# Nanobody mutants against the iron-sulfur cluster assembly protein CyaY

Target, CyaY from Sutterellaceae: MTETEFLEASEALMQQVENAVDAAELDVECDRTGNVLTIEADSGEQIVINRHTPTQQMWLATRKGGLHFENSDGKWRNTRDGTTFESALQAALNFVCEEDVSFSLD

Starting nanobody (numbered sequentially, like the target): QVQLVESGGGLVQPGGSLRLSCAASGFTSDKWFSYWVRQAPGKGPEWLSHMMDDGWDVKYTDSVKGRFTISRDNAKNTLYLQMNSLKPDDTAVYYCVAGLLLKPGKEYWGQGTQVTVSS

Here is the predicted structure of the unmutated complex.
Amino acid sequence: MTETEFLEASEALMQQVENAVDAAELDVECDRTGNVLTIEADSGEQIVINRHTPTQQMWLATRKGGLHFENSDGKWRNTRDGTTFESALQAALNFVCEEDVSFSLD
Amino acid sequence: QVQLVESGGGLVQPGGSLRLSCAASGFTSDKWFSYWVRQAPGKGPEWLSHMMDDGWDVKYTDSVKGRFTISRDNAKNTLYLQMNSLKPDDTAVYYCVAGLLLKPGKEYWGQGTQVTVSS
Repeated sequence: MTETEFLEASEALMQQVENAVDAAELDVECDRTGNVLTIEADSGEQIVINRHTPTQQMWLATRKGGLHFENSDGKWRNTRDGTTFESALQAALNFVCEEDVSFSLD
Repeated sequence: QVQLVESGGGLVQPGGSLRLSCAASGFTSDKWFSYWVRQAPGKGPEWLSHMMDDGWDVKYTDSVKGRFTISRDNAKNTLYLQMNSLKPDDTAVYYCVAGLLLKPGKEYWGQGTQVTVSS
């Protein structure tokens, strides 16, 4: 993947996440600064999504740790186990919101 | 508050080995990520390798793959770079860089350690 392709795909993912979080009307604050997107729940727990250009990865972190995602044919998958970014984000949202929340990237 | 201190650089002959260390402090109990960068004379910085907070998902740039090995001792908060089969083209200042997983917009840099590969 070229750097330009990575920057375009990662930007699309970050915008998709921002839009989906807003549409879900969850009790969270979503804020973007450059390569970092932060989702903060009322508890103060955070999900931090980071675009990491040197490795061409998207990172997703909570206080439990970090997950890395690489793009293959338009899909973002965890580098360790192949889990989709959407599935990981859903799990992260359930964690920080302390309940199963209704959420979809599409 | 956060400090990174590199050591282990020096002069070595082609084909030789060096082990660089990066002692990290001030991260407390936060999870952090790390990587190594080098800057050769007259060139821009080159990312070499990256390691996640748990030491599992390791990546290398092609020019060092198979020759360099990154490792981490979480009990000592220390990152290592084992450099084998060194070449004159590996001559550079080597930097350790780290950041917090939940605050990745700020990266911390060490002062650098000089590695010189010369016959």

All structures and effects described here were predicted by modelling, and none has been checked by experiment.

## 1. M52W/P104S

The predicted effect of M52W/P104S on binding was strongly unfavorable. In the starting nanobody, Met52 in CDR2 lay against target Gly66 and His68, while Pro104 in CDR3 covered target Val36, Val48 and Asn50. The mutant could not be placed reliably on the target. Tryptophan may have been too bulky, or serine too polar for the valines, but the two effects could not be separated.

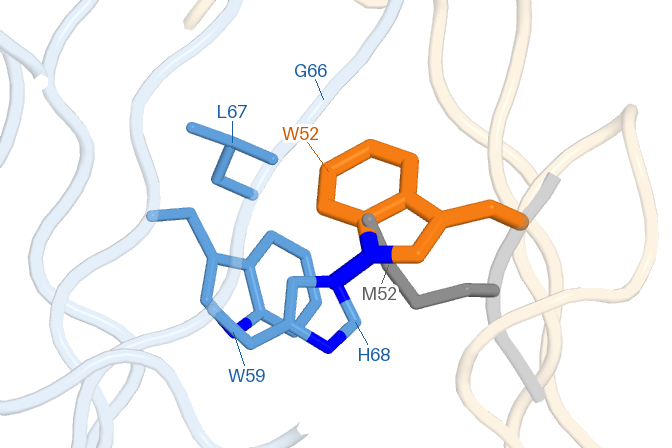
M52W near target Trp59, Gly66, Leu67 and His68, with the old side chain gray, the new one orange and target residues blue. In every panel, a dashed line is a polar contact in that particular model; the text goes by what most predictions agree on, which may be fewer bonds.

## 2. K59G/P104E

K59G/P104E was predicted to be a much worse binder. Lys59 in CDR2 had formed a salt bridge with target Glu70 and a hydrogen bond to the backbone of target Thr55. Glycine could supply neither, and glutamate at 104 would have brought a charge to the target's valines. Either change could explain why no dependable binding pose emerged.

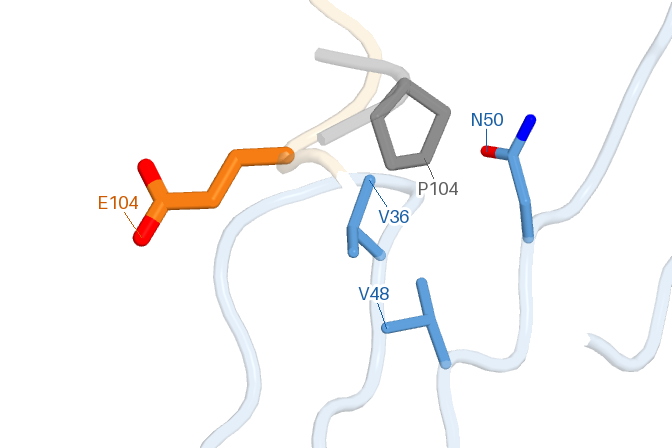
P104E beside target Val36, Val48 and Asn50, with the mutant laid onto the parent's pose.

## 3. H50L

H50L made predicted binding stronger. Leucine at this CDR2 position touched target Thr55 and Trp59, as histidine had, but its nonpolar side chain probably suited the tryptophan ring better. Nearby, binder Met52 reached target Trp59 and binder Tyr35 met target His52, although binder Asp57 lost its hydrogen bond to target Thr79. This mutant became the parent sequence.

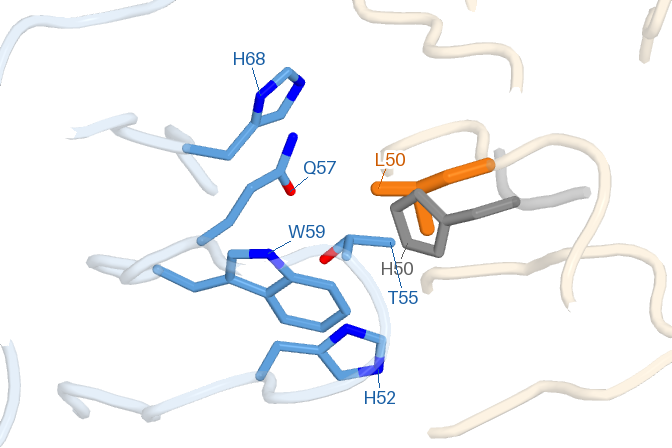
H50L among target His52, Thr55, Gln57, Trp59 and His68.

## 4. K106R

Modelled binding after K106R was essentially unchanged. Neither lysine nor arginine at this CDR3 position touched the target consistently, and the exchange preserved the positive charge. The parent sequence kept Lys106.

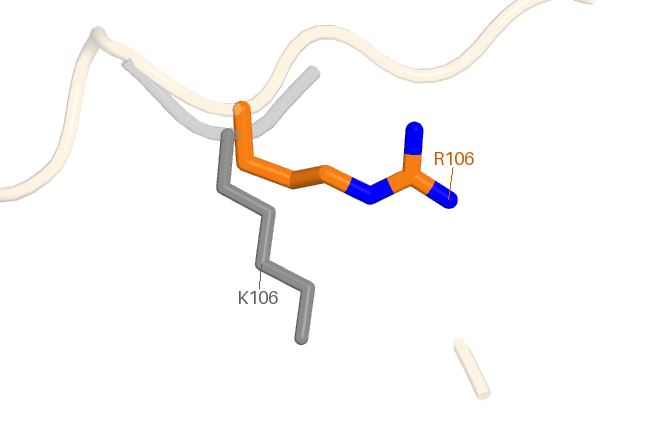
K106R, with no target residue near enough to be drawn.

## 5. L101D

The computed effect of L101D on binding was sharply negative. Leu101 in CDR3 had rested on target Gly65 and Gly66, and with aspartate the modelling found no convincing complex. Glycines leave the backbone exposed for a nonpolar side chain to cover, whereas a carboxylate would probably have shed water there with little compensation.

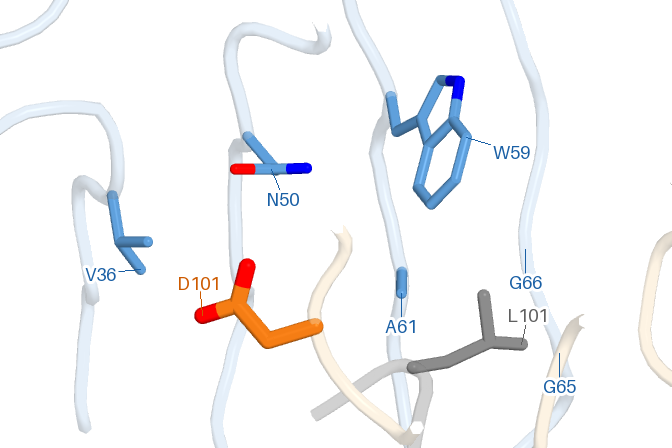
L101D near target Trp59, Ala61, Gly65 and Gly66, with the mutant laid onto the parent's pose.

## 6. D53G/L102F

The prediction for D53G/L102F was unfavorable. Asp53 in CDR2 had touched target Gly65 and hydrogen-bonded to the backbone of target Gly66; glycine made no lasting contact. In CDR3, Phe102 kept leucine's contacts with target Val48, Thr62 and Arg63, but exchanged Ala61 for Gln46. The salt bridge from binder Asp54 to target Arg80 also disappeared. Weaker CDR2 anchoring was a plausible cause, though neither mutation was tested alone, and neither was kept.

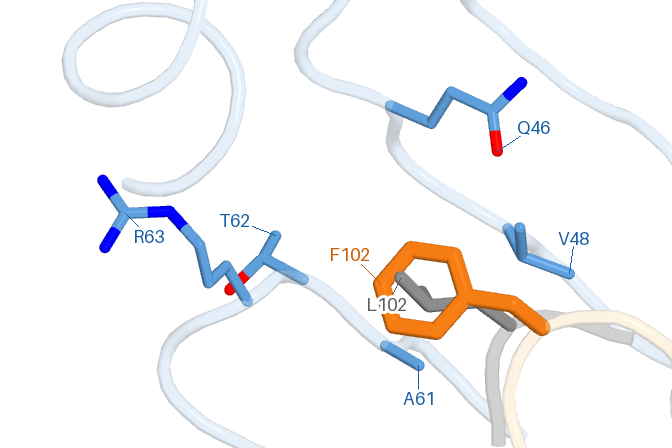
L102F among target Gln46, Val48, Ala61, Thr62 and Arg63.

## 7. L101R

L101R came out as a far poorer binder in the model. Arginine reached target Ala61 and Gly65 and hydrogen-bonded to the backbone of target Thr62, but gave up leucine's contact with target Gly66. Binder Met52 also pulled away from target Trp59 and Gly66, and binder Asp53 from target Gly65. The new bond apparently did not repay the disturbance that a long, charged side chain caused in CDR2.

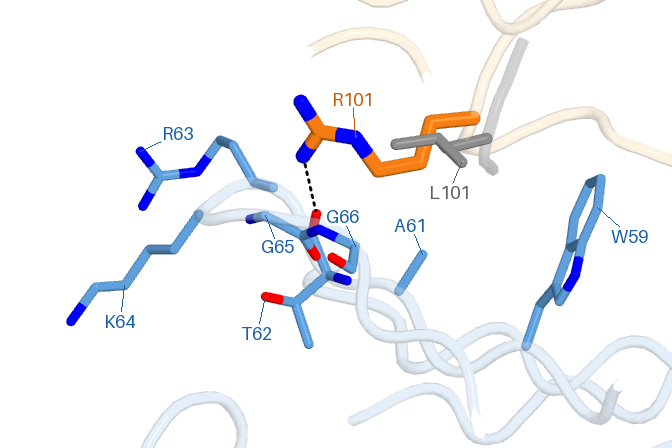
L101R near target Trp59 and the stretch from Ala61 to Gly66.

## 8. F33Y/L102F

F33Y/L102F strengthened predicted binding. Tyr33 in CDR1 preserved phenylalanine's contact with target Trp59. Phe102 stayed on target Val48, Ala61 and Thr62 and reached Gln46 in place of Arg63, its broad ring plausibly suiting this strand surface. Binder Lys31 and Trp56 gained hydrogen bonds to target Arg63 and Arg80, respectively, while framework Trp47 left target Pro54.

Credit could not be assigned to either mutation, but the contrast with mutant 6 suggested that the effect of Phe102 depended on its partner, or that D53G had caused the earlier decline. Both mutations joined H50L in the parent sequence.

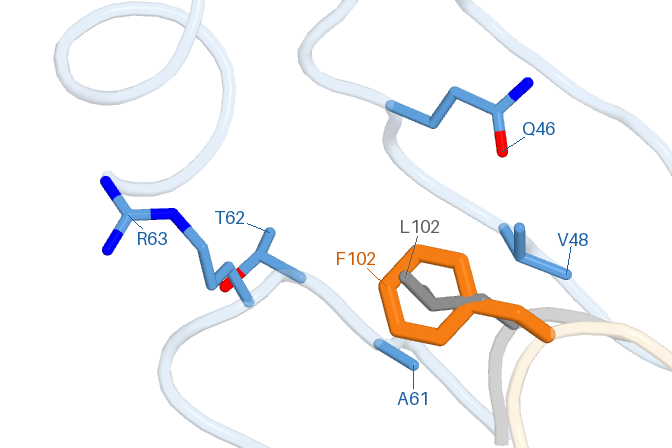
L102F, made alongside F33Y, against target Gln46, Val48, Ala61, Thr62 and Arg63.

## 9. P104V

After P104V, predicted binding was greatly reduced. Proline had covered target Val36, Val48 and Asn50, whereas the valine mutant had no trustworthy pose. Since valine is nonpolar and similar in size, hydrophobicity alone was evidently insufficient. The proline ring may have held CDR3 in the shape this surface required.

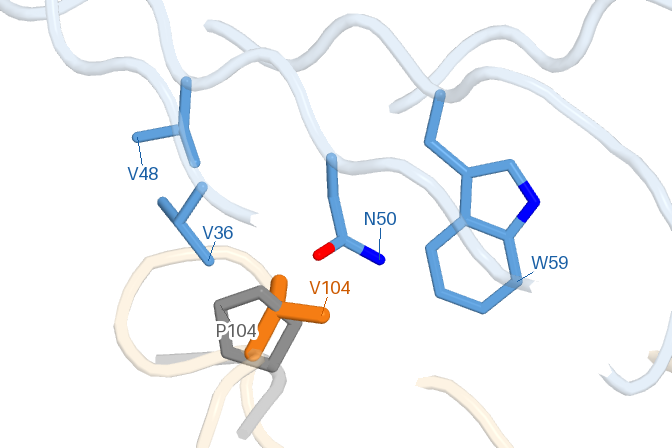
P104V beside target Val36, Val48, Asn50 and Trp59.

## 10. P104T

P104T had a large negative effect on computed binding. Threonine only grazed target Val36 and lost proline's contacts with target Val48 and Asn50. In CDR2, Asp53 and Asp57 also gave up contacts with the target strand from Gly65 to His68. Every replacement of Pro104 had fared badly, alone or paired, consistent with a need for its ring shape and backbone restraint.

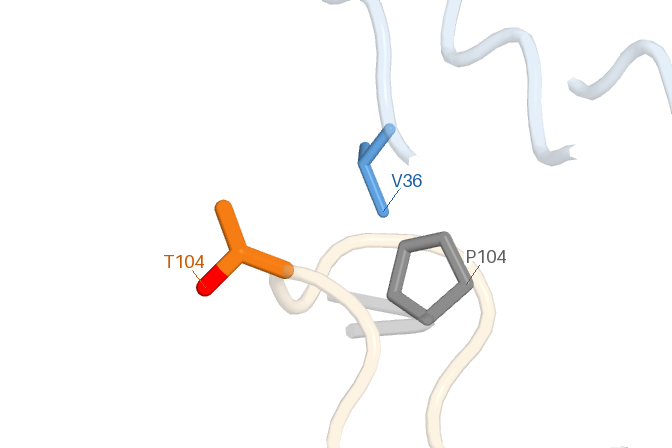
P104T near target Val36, with the parent laid onto the mutant's pose.

## 11. L101F

The model rated L101F as highly unfavorable for binding. In the current parent sequence, Leu101 touched target Ala61 and Gly66; phenylalanine retained only Ala61. Binder Asp53 lost its hold on target Gly65 and Gly66, and binder Lys31 its hydrogen bond to the target Arg63 backbone. Together with the aspartate and arginine mutants, this suggested that the site needed leucine's size and shape as well as its nonpolar character.

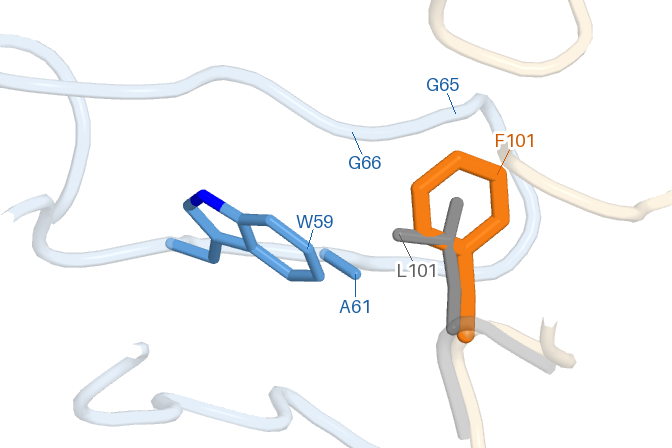
L101F near target Trp59, Ala61, Gly65 and Gly66.

## 12. L50H

L50H, which restored the starting residue, was predicted to bind much worse. Leu50 now spanned target Trp59 and His68, whereas histidine touched target Thr55 and Trp59. Binder Tyr35 lost target His52, and binder Met52 shifted from target Gly66 to His68. The reversal supported the inference from mutant 3 that an aliphatic side chain suited this aromatic patch better than a polar ring.

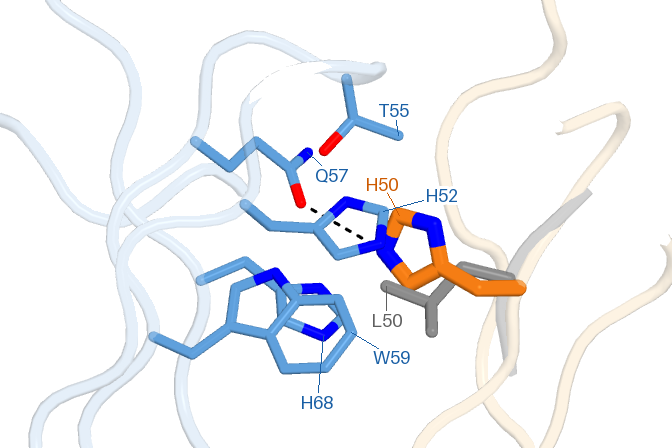
L50H among target His52, Thr55, Gln57, Trp59 and His68, with the parent laid onto the mutant's pose.

## 13. L50P

L50P made modelled binding far weaker. Proline kept the contact with target His68 but no longer reached target Trp59, and binder Asp57 lost its hydrogen bond to target Asn78. Although nonpolar, proline was probably too short, and it may also have distorted the binder strand leading into CDR2.

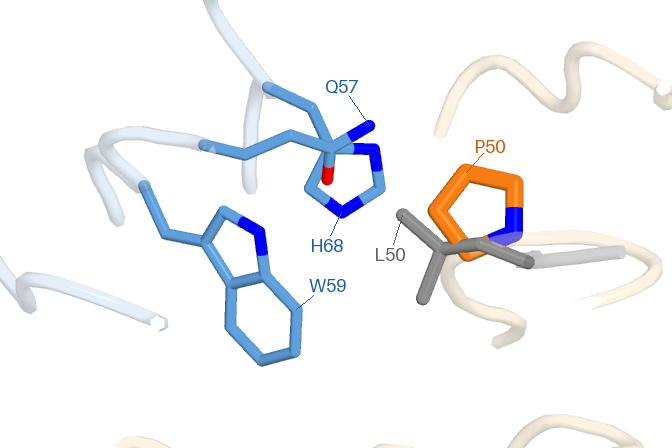
L50P near target Gln57, Trp59 and His68.

## 14. Y35N

Expected binding after Y35N fell steeply. Tyr35 in CDR1 had lain against target His52, with which asparagine kept no stable contact. Binder Leu50 also lost target His68, and a regained salt bridge between binder Asp54 and target Arg80 did not compensate. The short amide probably could not fill the space left by the aromatic ring.

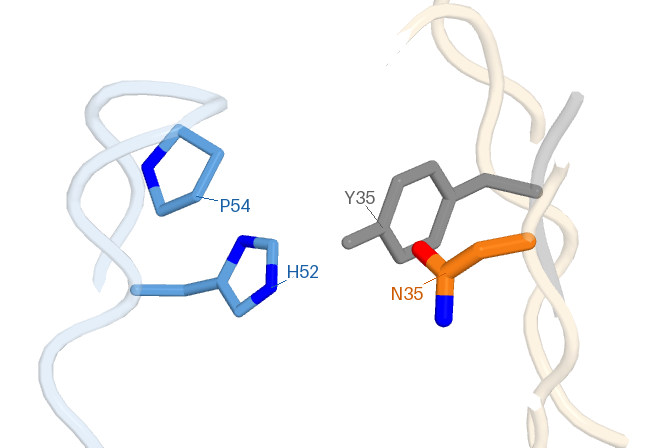
Y35N near target His52 and Pro54.

## 15. Y35S

The predicted effect of Y35S on binding was strongly negative. Serine likewise fell short of the target. Binder Trp47 picked up the contact with target His52, but the hydrogen bonds from binder Lys31 to target Arg63 and binder Trp56 to target Arg80 disappeared. A hydroxyl alone was insufficient, suggesting that tyrosine's ring and reach helped set the binding position.

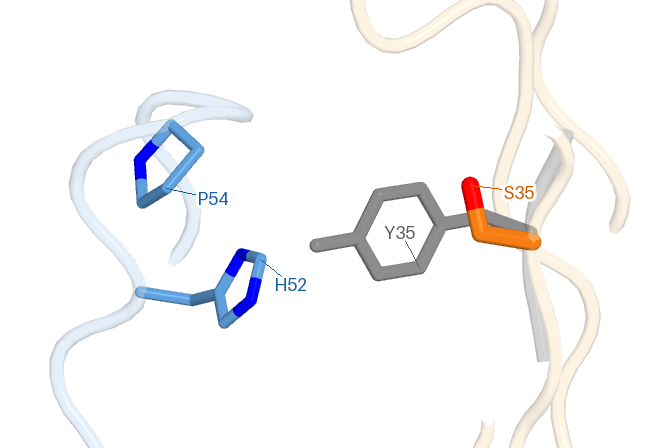
Y35S near target His52 and Pro54.

## 16. E107N

E107N was computed to be very unfavorable for binding. Glu107 in CDR3 had hydrogen-bonded to target His52, while the shorter, neutral asparagine made no persistent contact. Binder Tyr35 lost target His52 as well, and binder Leu50 left target Trp59. Glutamate's length, its charge or both probably helped secure this side of the interface.

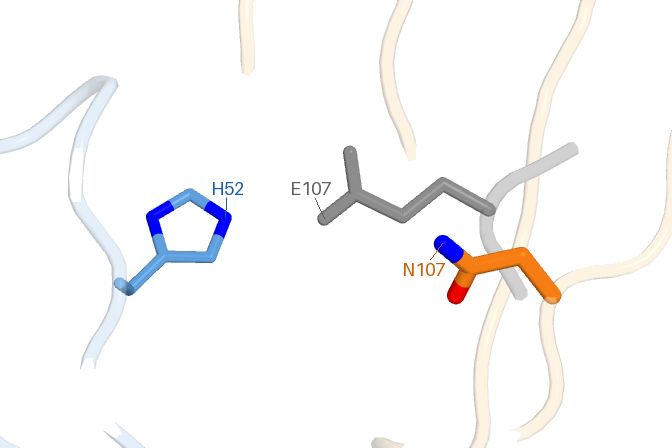
E107N near target His52.

## 17. Y33W/L101F

Y33W/L101F was modelled as a much worse binder. Tyr33 had contacted target Trp59, and Leu101 target Ala61 and Gly66, but with both enlarged no reliable complex was found. L101F had already been very damaging alone, so this mutant said little about Trp33 except that it provided no rescue.

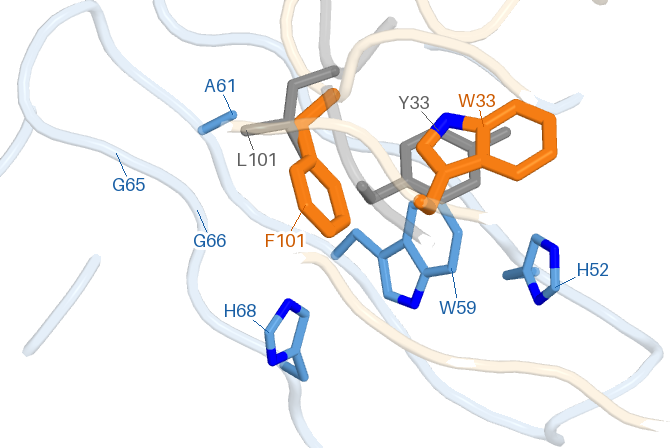
Y33W/L101F near target His52, Trp59, Ala61, Gly65, Gly66 and His68.

## The resulting design

The best design was mutant 8, carrying F33Y/H50L/L102F. It was predicted to bind far better than the starting nanobody, and its interface was modelled with confidence.

Final sequence: QVQLVESGGGLVQPGGSLRLSCAASGFTSDKWYSYWVRQAPGKGPEWLSLMMDDGWDVKYTDSVKGRFTISRDNAKNTLYLQMNSLKPDDTAVYYCVAGLLFKPGKEYWGQGTQVTVSS

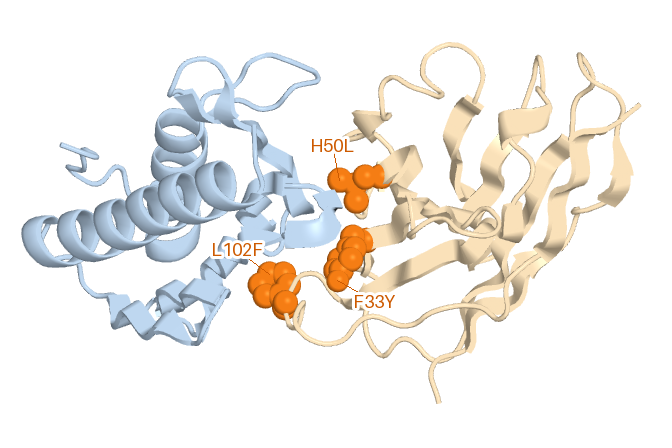
The final complex, with the target pale blue, the binder pale orange and side chains differing from the start shown as orange spheres.

## What the predictions favored

The predictions favored closely fitting nonpolar side chains across the target's strands. Single mutations gave the clearest support for binder Leu50 against target Trp59 and His68, Leu101 against target Ala61 and Gly66, and Pro104 over target Val36, Val48 and Asn50. Target His52 was best served by the aromatic ring of binder Tyr35 and the long acidic side chain of Glu107.

Binder Tyr33 on target Trp59 and Phe102 around target Val48 and Ala61 were favored as a pair. In CDR2, Met52 touched target Trp59, Asp53 bonded to the target Gly66 backbone, Asp57 to target His68 and Asn78, and Lys59 to target Glu70. These seemed worth preserving, though none was tested alone.

The predictions argued against charge or aromatic bulk at binder position 101, histidine or proline at 50, short polar residues at 35 and 107, and replacing Pro104. Losses at these positions often spread to other loops, and an added contact did not make up for them.